Designing a nanobody against a YheE family protein

A helical surface that mixes greasy, polar and charged side chains poses an awkward chemical problem: a binder has to cover the nonpolar parts without leaving buried polar groups short of partners. The target here was a YheE family protein from Bacillales, possibly just one domain of it, and the binder was a nanobody.

Target sequence: MLQHFKFKPMFENDQLPGWDISFFYKNERIAGEYHPDGSIVWKSKTPQDEETIKTMIHELMLYHVYD

Starting nanobody: QVQLVESGGGLVQAGGSLRLSCAASGRIDSSYAMGWFRQAQGKEREFVATIGGSLKLPYYTNSVKGRFTISRDDATNTVYLQMNSLKPEDTAIYYCAALSVYIPGRLSDEKLYQYWGQGTQVTVSS

Structure prediction before any mutation:
């Protein structure tokens, strides 16, 4: 499970979307960038279970960002 | 081939409850959010509720919060809508729908939902 999921805009101007994200997974802090096209660029090591984690992140972003 | 099959609709008195089910074919997996829209006679179809596949985060339209509960069972690939405290204004055809979480957009925007069921009638008498 993703714990302590956080996101914030990368840019002052909210017309230029893109988000810094971070969370804990299996006791490891993971950080990355969520881009407007749905792509994710990792700032940390690429997590194990990358595709499962990406699906969870997409779900969180749908709920929190595009509403 | 994707199919969504609703069941559980019917006639109920105001204040009563119904539970809708939507069984999805195997192609619908945790990368899809699943939810419900409804259409009353003479009105546009409107969003009711959606639940995610992986984290199972629910999202509700305001008029049903506290009365409706959406849930999802991965073992049977089925989504449920428990409707309590029903009102005559809840009368509508309820449609199950599925949305890839990879498509950016609002959960309430029906144009983003890729797969739809045939609908089940819910009628709430006064």
């Amino acid at each position: 499970m993703l714990q302590h999921f956080k996101f914030k805009p990368m840019f002052e101007n909210d017309q230029l979307p893109g988000w810094d994200i971070s969370f804990f997974y299996k006791n490891e802090r993971i950080a990355g960038e969520y881009h407007p096209d749905g792509s994710i660029v990792w700032k940390s090591k690429t997590p194990q279970d990358e595709e499962t984690i990406k699906t969870m992140i997409h779900e969180l972003m749908l709920y929190h960002v595009y509403d | 081939q994707v199919q969504l099959v609703e069941s559980g609709g019917g006639l109920v008195q105001a204040g009563g409850s119904l539970r809708l089910s939507c069984a999805a074919s195997g192609r619908i997996d945790s990368s899809y959010a699943m939810g419900w829209f409804r259409q009353a006679q003479g009105k546009e179809r409107e969003f009711v509720a959606t639940i995610g596949g992986s984290l199972k985060l629910p999202y509700y339209t305001n008029s049903v919060k506290g009365r409706f509960t959406i849930s999802r069972d991965d073992a049977t690939n089925t989504v449920y809508l428990q409707m309590n405290s029903l009102k005559p204004e809840d009368t509508a055809i309820y449609y199950c729908a599925a949305l890839s979480v990879y498509i950016p957009g609002r959960l309430s925007d029906e144009k983003l939902y890729q797969y739809w069921g045939q609908g089940t009638q819910v009628t709430v008498s006064s």

Nothing was measured: every structure was modelled, and every effect on binding came from a computed assessment of that model. Numbering is sequential along each chain, with no antibody scheme. Mutations always refer to the nanobody, and the parent sequence is the best design up to that round.

1. G52S and K56R changed CDR2 of the starting design, which had no reliable placement on the target and so no contacts to assign. The variant was predicted to bind much more tightly and became the parent sequence. Ser52 hydrogen-bonded to target Glu59, lay against Glu59 and Tyr63, and made a backbone hydrogen bond with Tyr63, whereas Arg56 only grazed Glu59. The small hydroxyl side chain looked like the main contributor, though the mutations were not separated.

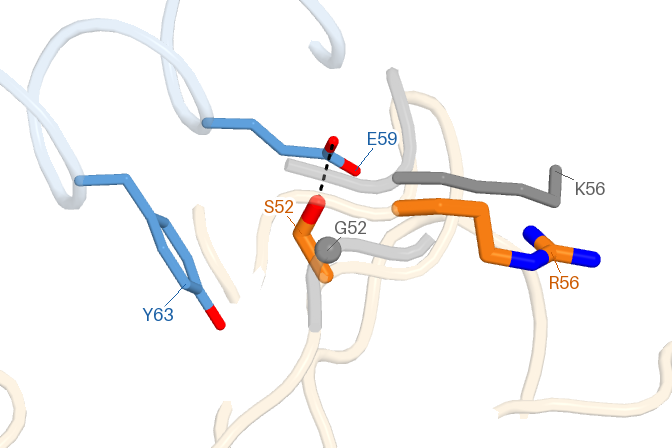
G52S and K56R near Glu59 and Tyr63, with old side chains in gray, new ones in orange and target residues in blue. Each close-up shows one of several predicted models, with close polar atoms joined by dashes; the discussion ignores those that don't recur across predictions.

2. P58E replaced a CDR2 proline that brushed target Tyr63. L107D replaced a CDR3 leucine resting on target Leu62 and Tyr63, with a backbone hydrogen bond to Asp67. Predicted binding was much weaker, and no dependable complex emerged. A carboxylate at 107 would plausibly suit neither that nonpolar patch nor the neighbouring acid.

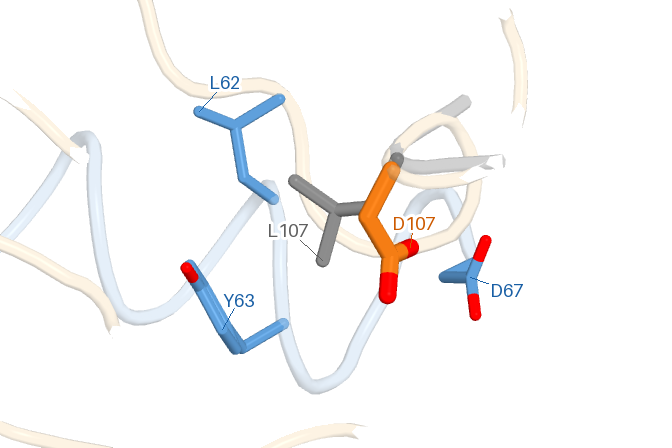
L107D laid onto the parent's pose, with target Leu62, Tyr63 and Asp67.

3. S54D altered a CDR2 serine with a backbone hydrogen bond to target Glu59, while L107E altered the leucine on Leu62 and Tyr63. This pair was also predicted to bind much more weakly and could not be placed reliably. Each new acid may have been repelled by one on the target, Glu59 or Asp67.

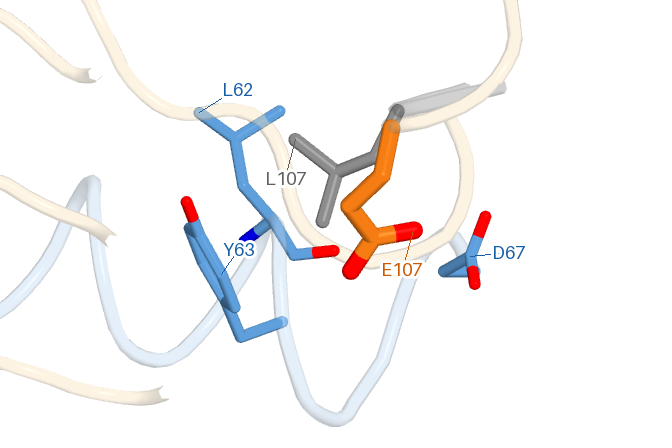
L107E superimposed on the parent's pose, beside target Leu62, Tyr63 and Asp67.

4. L55H came with P58M. In CDR2, Leu55 had nestled against target Met56, Glu59 and Leu60, with a backbone hydrogen bond to Glu59; Pro58 skimmed Tyr63. The model predicted far weaker binding and left the pose unresolved. A polar ring was probably a poor substitute for leucine against methionine and leucine.

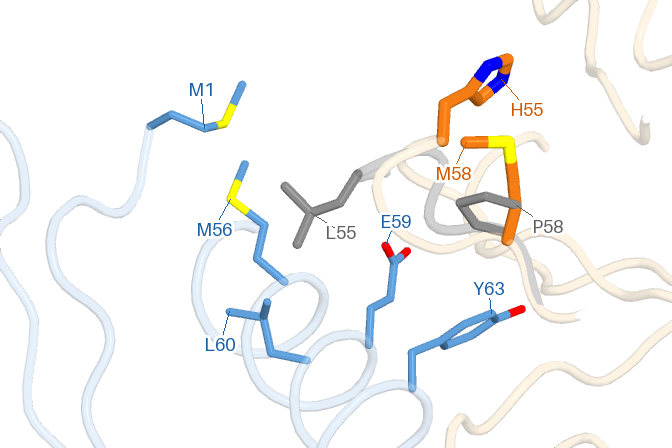
L55H and P58M laid onto the parent's pose, near target Met56, Glu59, Leu60 and Tyr63.

5. S54P and G105N replaced the serine bonded through its backbone to target Glu59 and a CDR3 glycine lightly touching Leu62 and Tyr66. Binding was predicted to be much weaker, with no credible pose. Proline has no backbone NH to donate, which could have broken the link to Glu59.

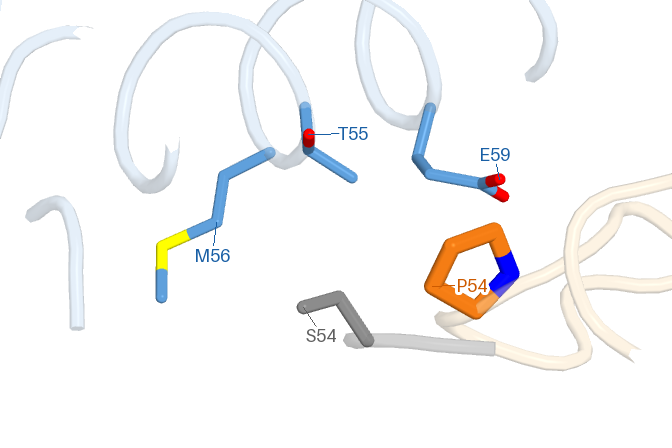
S54P beside target Thr55, Met56 and Glu59.

6. S52G, S54L, R56G and L107R changed the three CDR2 residues at target Glu59, of which Ser52 also held Tyr63, and the leucine on Leu62 and Tyr63. The variant was predicted to bind more weakly. It did gain contacts: Leu54 reached target Thr55 and Met56, Arg107 formed a salt bridge with Asp67, and Gly56 and Leu57 made backbone hydrogen bonds to Glu59. However, Gly52 only brushed Glu59, and nanobody Thr50 and Ile51 lost their hold on Tyr63. That loss apparently outweighed the gains.

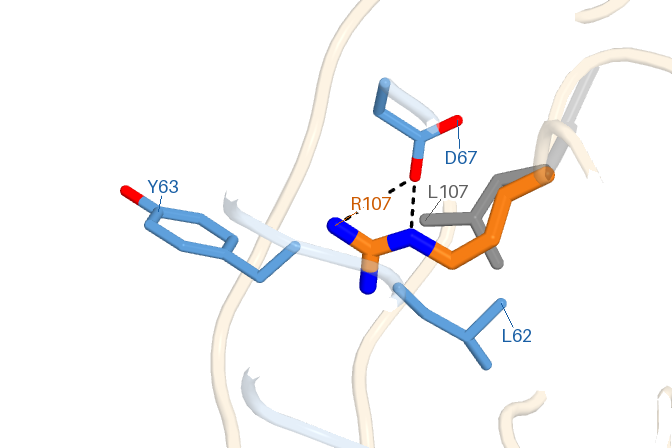
L107R with target Leu62, Tyr63 and Asp67.

7. I51M, L99A, Y102G and L107F came together. Ile51 had a backbone hydrogen bond to target Tyr63, Leu99 grazed Leu62, and Leu107 covered both. Tyr102, in CDR3, lay on target Thr55 and His58 and hydrogen-bonded to Thr55. Much weaker binding was predicted, without a trustworthy pose. Trimming two CDR3 side chains while enlarging another may have spoiled the loop's fit.

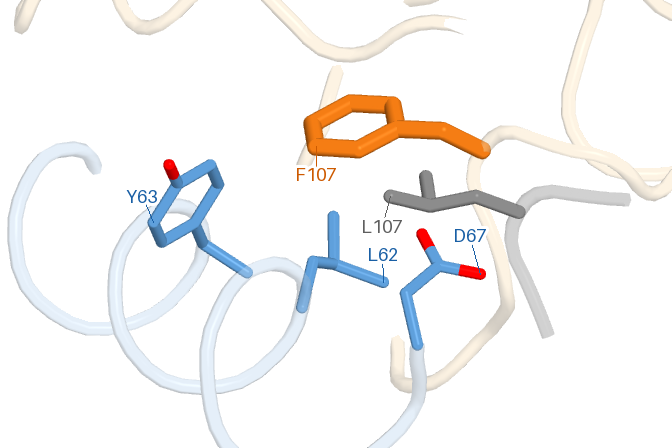
L107F against target Leu62, Tyr63 and Asp67.

8. R56K and L107V were conservative swaps at a fringe contact with target Glu59 and at the leucine on Leu62 and Tyr63. The pair was predicted to bind more weakly. Lys56 still grazed Glu59, and Val107 touched Leu62, Tyr63 and Asp67, but the backbone hydrogen bond to Asp67 was gone. This suggested that shape mattered at 107 as well as hydrophobicity.

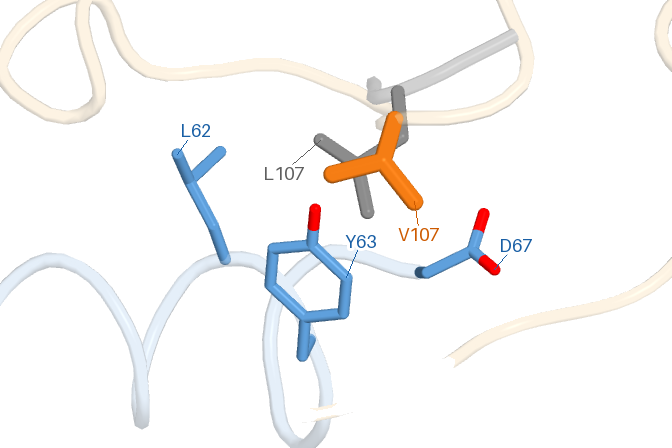
L107V next to target Leu62, Tyr63 and Asp67.

9. S31T and A33L changed CDR1 residues in glancing contact with target Thr55 and Tyr63, respectively. S52G removed the serine holding Glu59 and Tyr63, and L112Y changed a CDR3 residue with no consistent contact. The prediction was for far weaker binding, with no settled pose. Losing Ser52 was a likely cause, perhaps compounded by crowding from Leu33.

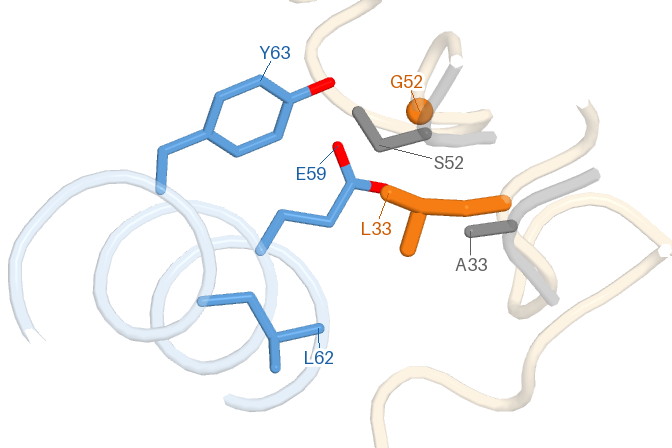
S52G and A33L near target Glu59, Leu62 and Tyr63.

10. P58R replaced the proline at the edge of target Tyr63, and V101Q a CDR3 valine lying against His58, Glu59 and Leu62. Predicted binding became much weaker, and the placement was uncertain. The available contacts did not explain why.

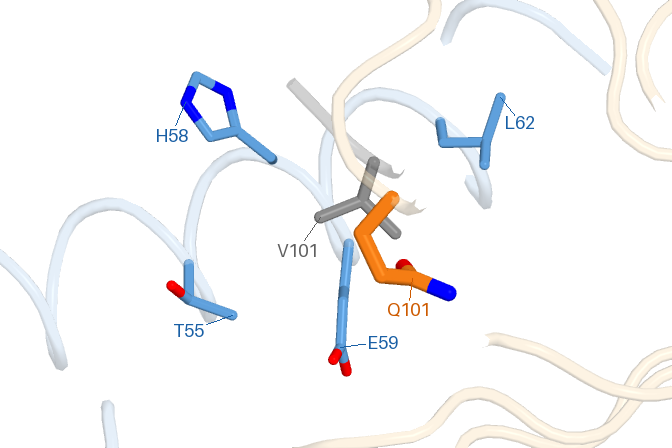
V101Q among target Thr55, His58, Glu59 and Leu62.

11. L55T shortened the leucine on target Met56, Glu59 and Leu60, while R106T replaced a CDR3 arginine just reaching Tyr66 and Asp67. The variant was expected to bind much more weakly and gave no convincing complex. Threonine probably covered too little of the nonpolar patch, and a positive charge near Asp67 was lost too.

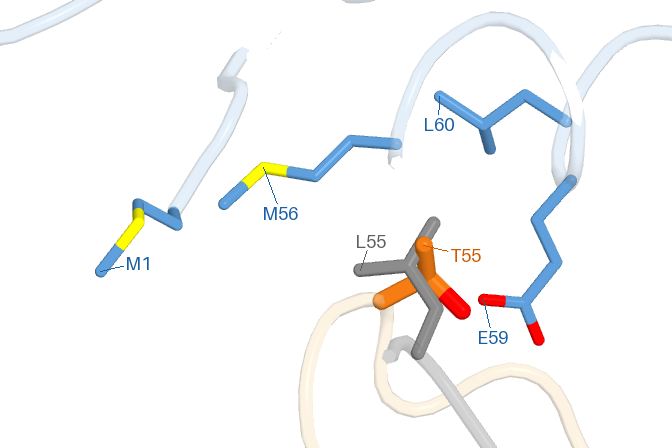
L55T facing target Met56, Glu59 and Leu60.

12. S30N, T50I, S52H and Y102L spanned all three CDRs. Ser30 had skimmed target Thr55 and Glu59, Thr50 had hydrogen-bonded to Tyr63, Ser52 had held Glu59 and Tyr63, and Tyr102 had covered Thr55 and His58. Far weaker binding was predicted, with no reliable pose. Three hydrogen-bonding hydroxyls disappeared at once, and histidine may have been too large for position 52.

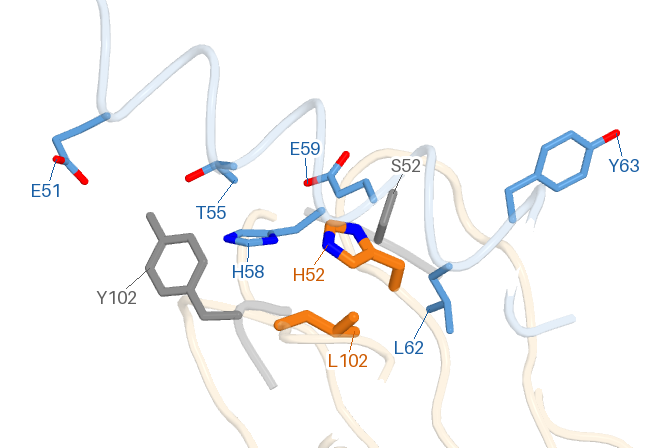
Y102L and S52H near target Thr55, His58, Glu59 and Tyr63.

13. S54L and Y102K replaced the serine at target Glu59 and the tyrosine on Thr55 and His58. This variant was predicted to bind more tightly and became the parent sequence. Leu54 kept the backbone hydrogen bond to Glu59 and added packing against Thr55 and Met56. Lys102 stayed on His58 but gave up Thr55. The extra nonpolar contact plausibly helped; in round 6, other mutations may have masked its benefit.

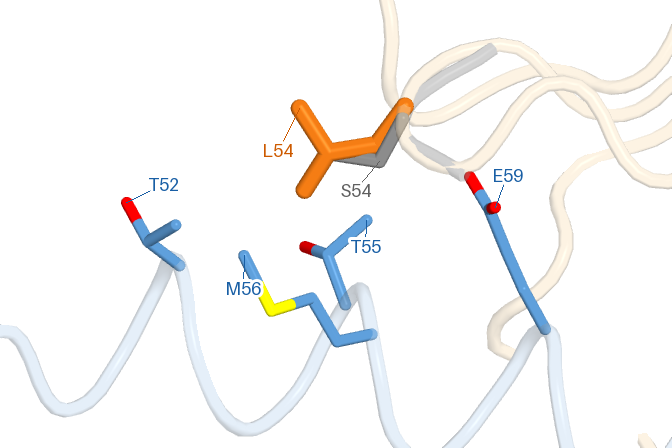
S54L with target Thr52, Thr55, Met56 and Glu59.

14. S31T, S52G, R56K and K102Y altered light contacts with target Thr55 and Glu59 (Ser31 and Arg56), the serine on Glu59 and Tyr63, and the lysine on His58. Binding was predicted to be much weaker. Thr31 still grazed Thr55, Tyr102 regained its hydrogen bond there, and Lys56 made a backbone hydrogen bond to Glu59. As in round 6, though, Gly52 scarcely reached Glu59, and Thr50 and Ile51 let go of Tyr63. The repetition suggested that Ser52 organized this part of CDR2.

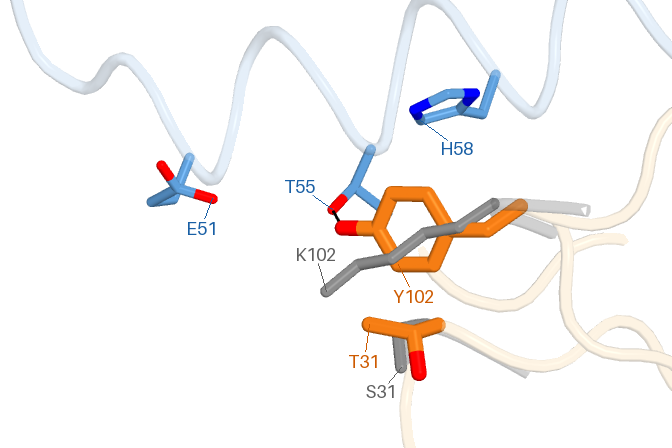
K102Y and S31T beside target Glu51, Thr55 and His58.

15. L55S, P58N, P104G and L112R came next. Leu55 had covered target Met56, Glu59 and Leu60, and Pro104 in CDR3 had sat against Asp37, Gly38 and Tyr66. Pro58 and Leu112 only brushed Tyr63 and Leu62, respectively. The model predicted weaker binding. Ser55 added a hydrogen bond to Glu59 but lost the packing, and Gly104 merely skimmed Leu62 and Tyr66. Asn58 still grazed Tyr63, and Arg112 made no lasting contact. The new hydrogen bond seemingly could not repay the lost packing.

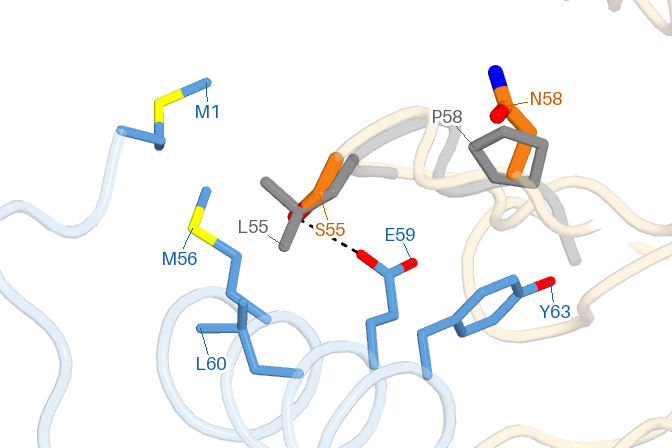
L55S and P58N near target Met56, Glu59, Leu60 and Tyr63.

16. I51F, G53H, L55W and P58F put four aromatic rings into CDR2. Ile51 and Gly53 had made backbone hydrogen bonds to target Tyr63 and Glu59, respectively; Leu55 lay on Met56, Glu59 and Leu60, and Pro58 bordered Tyr63. The variant was predicted to bind far more weakly, with no dependable placement. So much bulk probably kept the loop's backbone away from the helix.

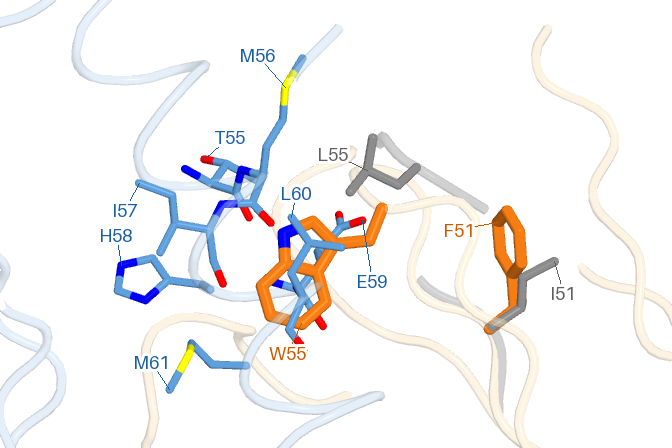
L55W and I51F laid onto the parent's pose, along target residues Thr55 to Met61.

17. S31N, P58K and L99R replaced residues in slight contact with target Thr55, Tyr63 and Leu62, respectively, and V101E replaced the valine on His58, Glu59 and Leu62. Tighter binding was predicted, making this the parent sequence. Asn31 hydrogen-bonded to Thr55, Arg99 lay against Leu62, and Lys58 remained peripheral. Glu101 kept contact with Glu59 and Leu62, despite sharing a charge with Glu59, and Ile51 lost its backbone bond to Tyr63. The gains at 31 and 99 may have outweighed those costs, but no mutation was isolated.

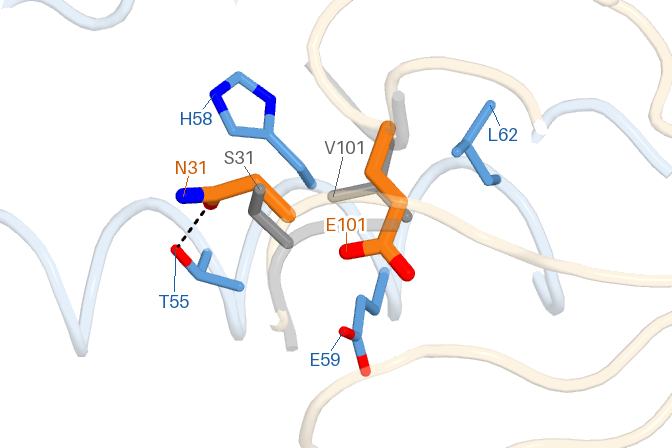
V101E and S31N near target Thr55, His58, Glu59 and Leu62.

18. G105A and R106W changed the glycine skimming target Leu62 and Tyr66 and the arginine now resting on Asp67. Predicted binding was much weaker, and no clear pose remained. As in rounds 5 and 11, the loop may have needed glycine's flexibility or arginine's charge.

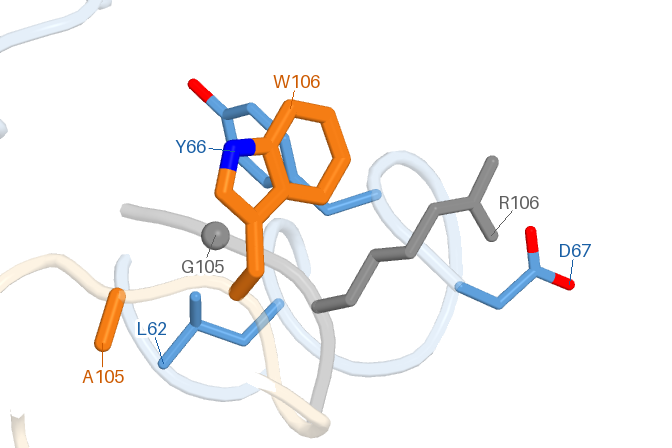
R106W and G105A beside target Leu62, Tyr66 and Asp67.

The best design overall came from round 17 and carried S31N, G52S, S54L, K56R, P58K, L99R, V101E and Y102K. It was predicted to bind much more tightly than the start, with moderate confidence in the modelled interface.

Final nanobody: QVQLVESGGGLVQAGGSLRLSCAASGRIDSNYAMGWFRQAQGKEREFVATISGLLRLKYYTNSVKGRFTISRDDATNTVYLQMNSLKPEDTAIYYCAARSEKIPGRLSDEKLYQYWGQGTQVTVSS

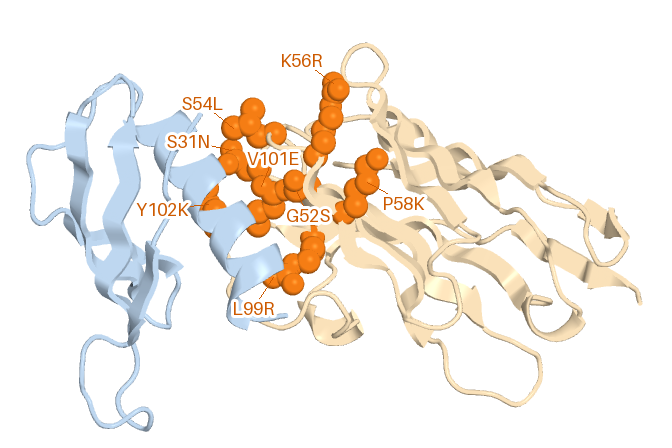
The final complex, with the target pale blue, the nanobody pale orange and side chains that differ from the start as orange spheres.

The predictions favored a binder that gripped target Glu59 and Tyr63 with small hydroxyl side chains, Ser52 and Thr50, supported by backbone hydrogen bonds from positions 53 to 55 to Glu59. Around that core they favored leucines: 54 and 55 on target Met56, 55 and 57 on Leu60, and 107 on Leu62 and Tyr63. Nanobody Tyr59 added cover on Tyr63 and Asp67, and Pro104 on Asp37, Gly38 and Tyr66. Polar residues suited the rim, with Asn31 at target Thr55, Lys102 at His58 and Arg106 at Asp67, while the long Arg99 reached Leu62.

Since mutations always came in groups, the cautions are inferences. The predictions argued against replacing Ser52, Leu55 or Leu107, putting an acid or proline at 54, filling CDR2 with aromatic rings, or disturbing Pro104 through Arg106. An acid near Glu59 was tolerated at 101, but extra hydrogen bonds or a salt bridge did not rescue variants that gave up the hold on Tyr63 or the nonpolar packing around it.